Interviewer: The target is a Pseudobutyrivibrio protein annotated as flagellar assembly protein FliH/type III secretion system HrpE domain-containing protein: MSLLSSHNVVYGFLVAPNTPNEDGEVDELVIDSNDRARELIMKQEKAYKAKLLDEERERRLAEMRESGAEIPEGMDPDEFLGLADSIMEDSDEEVVDIGPDREALLAEAREEAQRIIDDANAQAEEILNAAQLNADAMRNLARQDGEKEGYNEGTQRAAIELANAQDNMRSEIQRIENEFMEKQIGMEREIVEMCLPVFERVFNAELSGKKDVIYHLLDHCIMKIERTGQMQIKVNDANAEFIKSKKDEIQGKIGAEVGLDIIADPLLNDSQCIIETDGGIFDCSIDTELDNLIREIRALS

The starting design is a 70-residue minibinder: MSRRDDDDDDRLDEAIDFLLDLFDPFYDPAKDSNDPRVRLILRVFKIIIFVLIRRQLRIRRRRRRRRRRR

What does the site look like?

Designer: It is mostly helical. The target offers hydrophobic residues such as Phe199, Phe203, Leu207, Leu293, Ile297 and Leu300, alongside polar ones such as Glu188, Glu206, His216 and His220. Every structure and binding outcome here is computed, not measured.

Interviewer: If we make Leu52Phe, in the binder's second helix, do we lose affinity?

Designer: No, predicted affinity is about the same. Neither version docks convincingly, so there are no contacts to interpret. The starting design remains the baseline, our best so far.

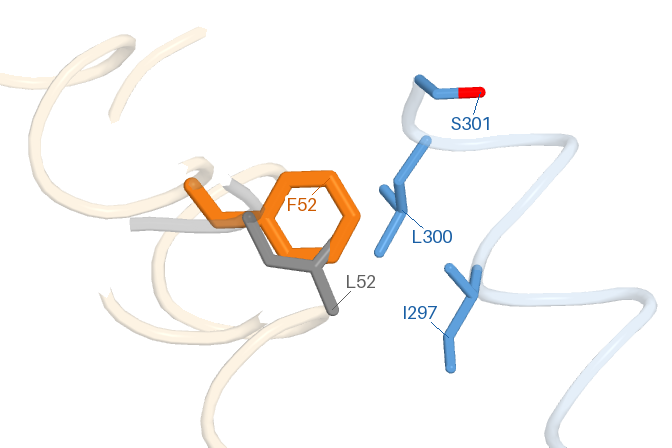
Leu52Phe is shown with target Ile297, Leu300 and Ser301, the old side chain in gray, the new in orange and target residues in blue. These views use one predicted model apiece and draw its polar contacts as dashes; some don't hold up in repeat predictions, and the text doesn't count them.

Interviewer: I'm thinking about Pro25Phe, in the first helix. Worth it?

Designer: Probably, yes; a gain in binding is predicted. The binder now takes a defined position, with Phe25 against target Asp212 and Val213. Removing proline may steady the helix, and a larger side chain offers more surface. This candidate becomes the baseline.

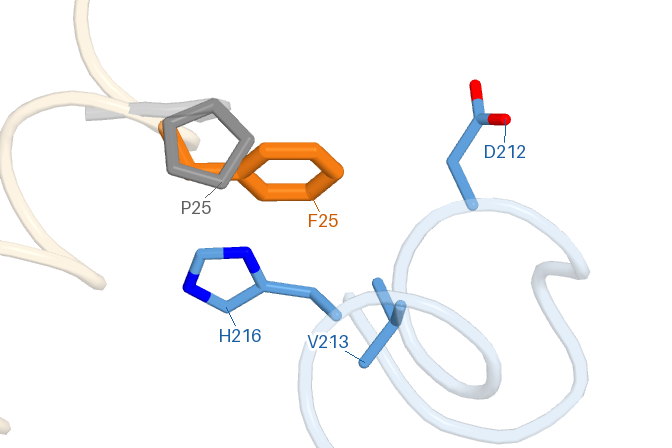
Pro25Phe is shown with target Asp212, Val213 and His216.

Interviewer: Does Arg55Lys, in the second helix, make this a weaker binder?

Designer: No, a stronger one is predicted, and we keep it. Arginine rests on target Ser301. Lysine also reaches Leu300 and hydrogen-bonds to the Ser301 backbone, which may outweigh sitting near the target's positively charged Arg189.

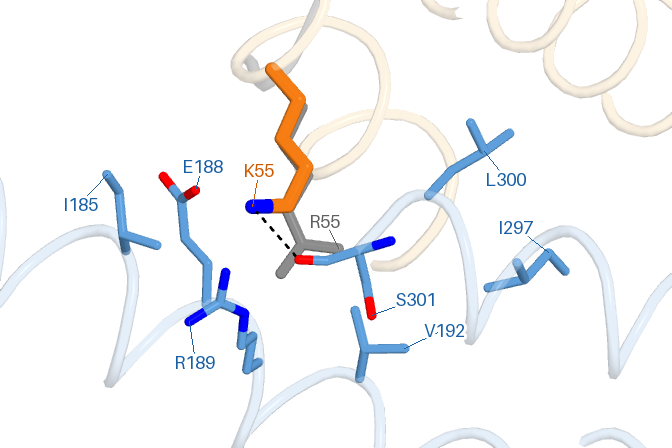
Arg55Lys is shown with target Arg189, Leu300 and Ser301.

Interviewer: Is the binder improved by Arg37Tyr, in the same helix?

Designer: It appears not; predicted binding hardly changes. Arginine grazes target Glu206, and tyrosine only brushes Arg201 and Val202. New contacts elsewhere, including binder Leu22 on target Phe203, bring no evident benefit. Arg37 stays.

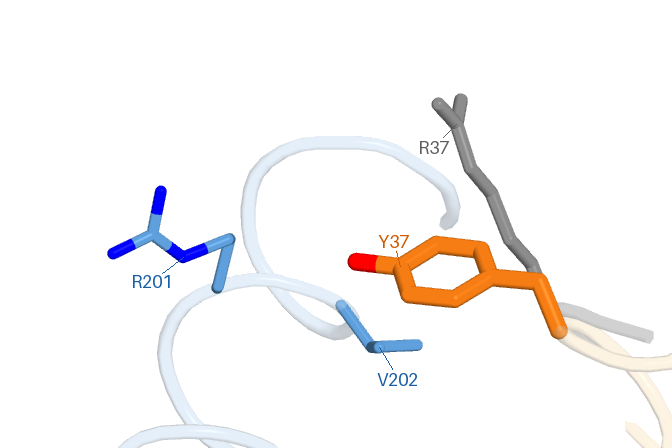
Arg37Tyr is shown with target Arg201 and Val202, the old binder overlaid on the new pose.

Interviewer: If we make Phe18Tyr + Val38Ala, one in each helix, do we lose affinity?

Designer: No, we gain predicted affinity, and both carry forward. Tyr18 keeps phenylalanine's contacts with target His220 and Leu293 but loses Leu217. Ala38 skims target Glu206, where valine had no stable partner. The binder also shifts, bringing its Ile41 onto target Phe199 and its Asp35 near the like-charged Glu206. Neither replacement can be credited alone.

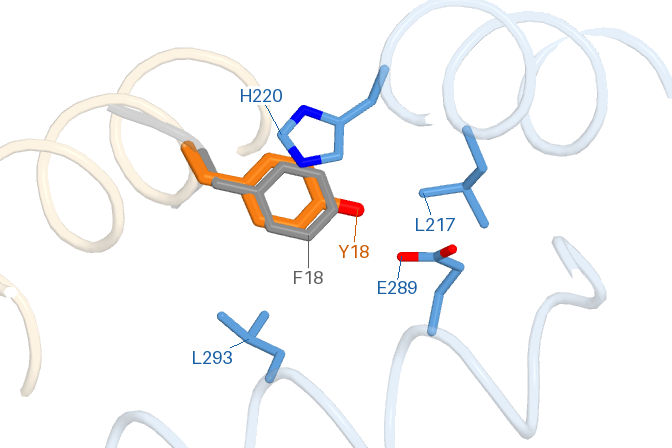
Phe18Tyr is shown with target Leu217, His220 and Leu293, the old binder overlaid on the new pose.

Interviewer: Would Tyr18Asp be worth it?

Designer: Probably not; binding is predicted to fall sharply. Aspartate hydrogen-bonds to target His220 and forms a salt bridge with Lys224, but gives up Leu293. The pose moves, and binder Asp21 loses its hydrogen bond to target His216. Polar contacts seem a poor substitute for an aromatic ring here, so Tyr18 stays.

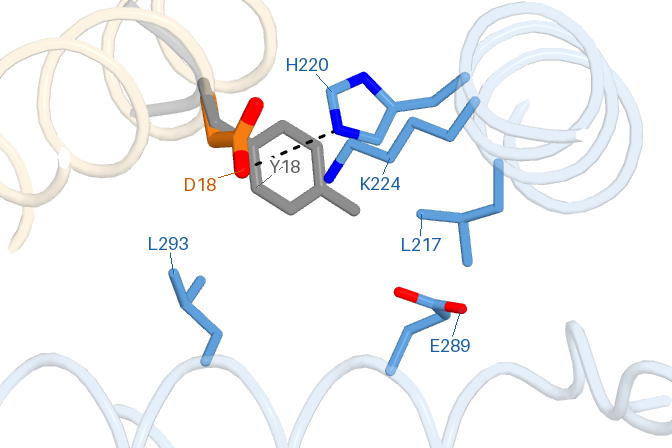
Tyr18Asp is shown with target His220, Lys224 and Leu293.

Interviewer: Does Arg37Ala weaken the binder?

Designer: No, modelled binding is essentially unchanged. In this baseline arginine forms a salt bridge with target Glu206. Alanine still touches that residue as the binder moves, suggesting the charge pair adds little. The baseline stands.

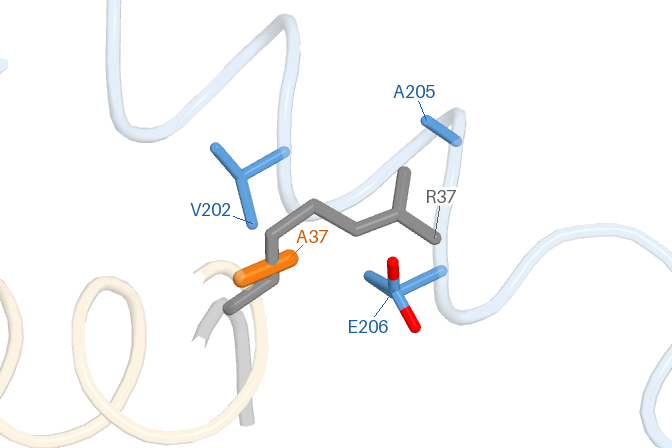
Arg37Ala is shown with target Val202, Ala205 and Glu206.

Interviewer: Is the binder improved by Asp21Glu, in the first helix?

Designer: It appears not; computed binding is similar. The pose shifts, and the longer glutamate loses the hydrogen bond to target His216 without finding another lasting contact. That bond looks dispensable, though we retain Asp21.

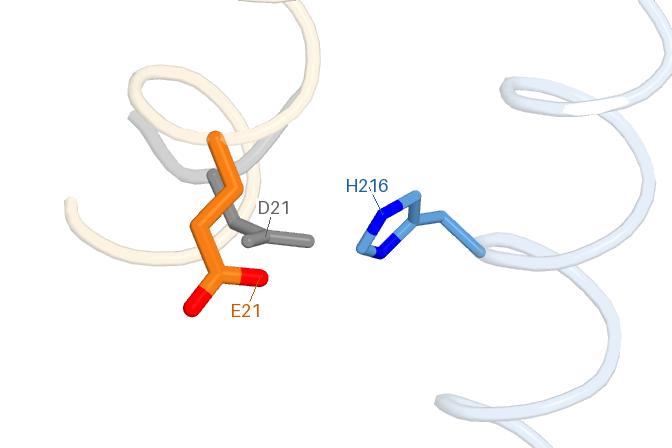
Asp21Glu is shown with target His216.

Interviewer: If we make Leu12Ala + Leu22Tyr + Phe45Lys, do we lose affinity?

Designer: Yes, predicted affinity falls steeply. In the baseline's first helix, Leu12 lies against target Leu300, and Leu22 lightly touches Phe203, His216, Leu217 and Leu293. In the second, Phe45 meets target Phe199. The candidate has no reliable placement and is dropped. Trimming a leucine, crowding a tight space or putting charge against a hydrophobic patch could each be responsible.

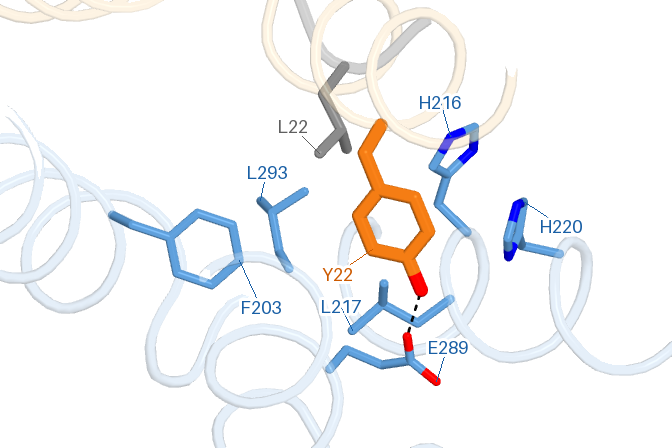
Leu22Tyr is shown with target Phe203, His216, Leu217 and Leu293.

Interviewer: I'm thinking about Ala15Leu, in the first helix. Worth it?

Designer: Probably, yes; tighter binding is expected. Alanine scarcely reaches target Glu296 and Leu300, whereas leucine settles against both and adds Ile297, plausibly filling a gap. As the binder shifts, its Phe45 gains target Phe203 and its Phe26 trades Leu207 for Glu206. Binder Asp21 loses its hydrogen bond, and Lys55 its packing against Leu300. This is the new baseline.

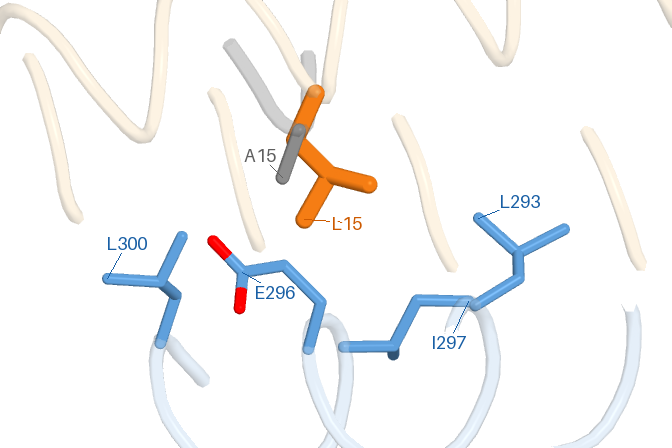
Ala15Leu is shown with target Glu296, Ile297 and Leu300.

Interviewer: Does Phe25Ile make it a weaker binder?

Designer: No, predicted binding holds steady. Both side chains cover target Asp212, Val213 and His216, and binder Tyr18 picks up target Leu217. A ring seems unnecessary at position 25, but with no gain, Phe25 remains.

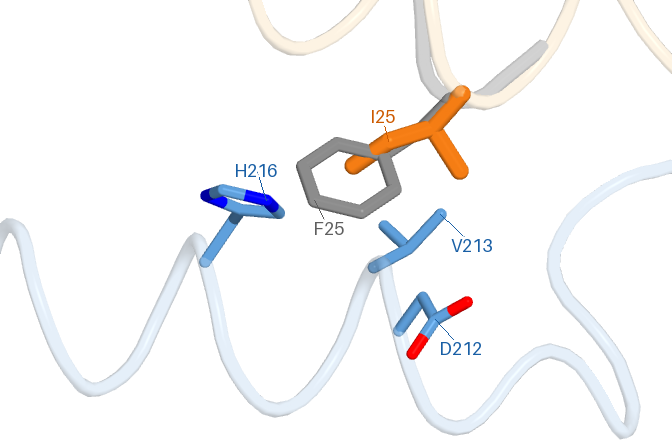
Phe25Ile is shown with target Asp212, Val213 and His216.

Interviewer: Is this baseline improved by Arg37Ala?

Designer: It appears not; the prediction barely moves. Arginine now leans on target Val202, while alanine just brushes Val202 and Glu206. The long side chain again seems to contribute little, and the baseline is unchanged.

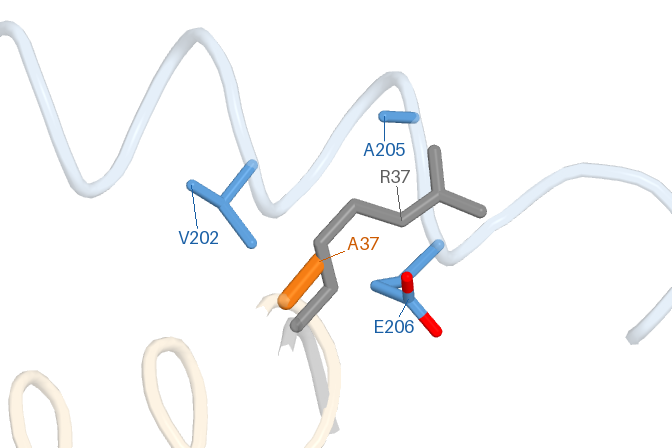
Arg37Ala is shown with target Val202, Ala205 and Glu206.

Interviewer: If we make Pro29Met + Arg37Ala + Val44Ile, do we lose affinity?

Designer: No, a gain is predicted, and all three are kept. In the first helix, Met29 lightly touches target Leu207 and Val213, where proline had no consistent contact. In the second, position 37 moves from target Val202 to Glu206 and Leu207, and Ile44 adds Val198 to valine's contact with Phe199.

Elsewhere, binder Asp21 regains target His216, Phe26 returns to target Leu207 while leaving Glu206 and Val213, and binder Leu40 loses Val198. Arg37Ala alone is neutral, so the gain probably involves the other replacements, separately or in combination.

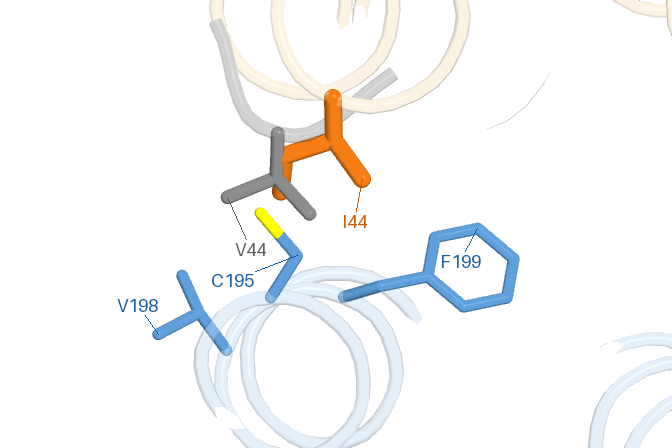
Val44Ile is shown with target Cys195, Val198 and Phe199.

Interviewer: What about Leu15Val + Leu52Glu + Arg58Tyr? Worth it?

Designer: Probably not; a large loss of binding is predicted. In the baseline, Leu15 covers target Glu296, Ile297 and Leu300, and Leu52 meets target Leu300 and Ser301. Arg58, in the second helix, rests on target Ile185 and forms a salt bridge with Glu188. The candidate no longer docks convincingly and is discarded. A shorter side chain, a charge beside Leu300 and a lost salt bridge are all plausible causes.

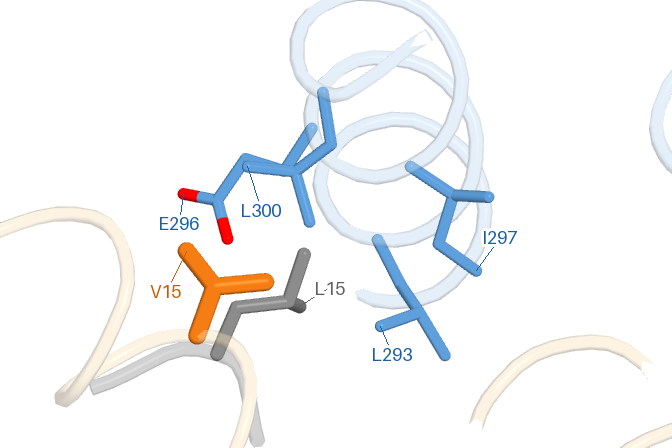
Leu15Val is shown with target Glu296, Ile297 and Leu300.

Interviewer: Which design comes out best?

Designer: The one carrying Ala15Leu + Phe18Tyr + Pro25Phe + Pro29Met + Arg37Ala + Val38Ala + Val44Ile + Arg55Lys. It has a confidently modelled interface and is predicted to bind far better than the start. Its sequence is: MSRRDDDDDDRLDELIDYLLDLFDFFYDMAKDSNDPAARLILRIFKIIIFVLIRKQLRIRRRRRRRRRRR

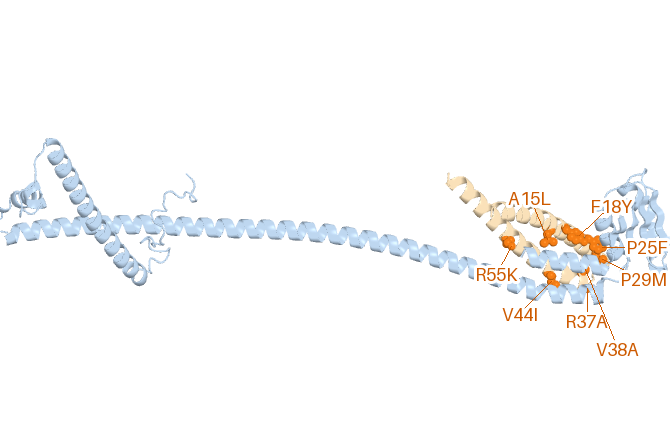
The final complex is shown with the target in pale blue, the binder in pale orange and side chains that differ from the start as orange spheres.

Interviewer: So what does this target want from a binder?

Designer: The predictions favor two helices presenting a broad hydrophobic face. On the first, leucines at 12, 15 and 19 cover the target's Leu293, Ile297 and Leu300 patch. Position 18 suits an aromatic ring against target His220 and Leu293, and 25 takes phenylalanine or isoleucine. On the second, Ile41, Ile44 and Phe45 gather around target Phe199, while Leu52 meets Leu300.

Around that face, binder Arg11 pairs with target Glu296, Asp35 with target Lys210, and Arg54 and Arg58 with target Glu188, though none is tested alone. Lysine is preferred to arginine at 55, while 21 and 37 tolerate the replacements tried. The predictions argue against proline at 25, aspartate at 18, and combinations that shrink the contacting leucines while putting charge into the hydrophobic face.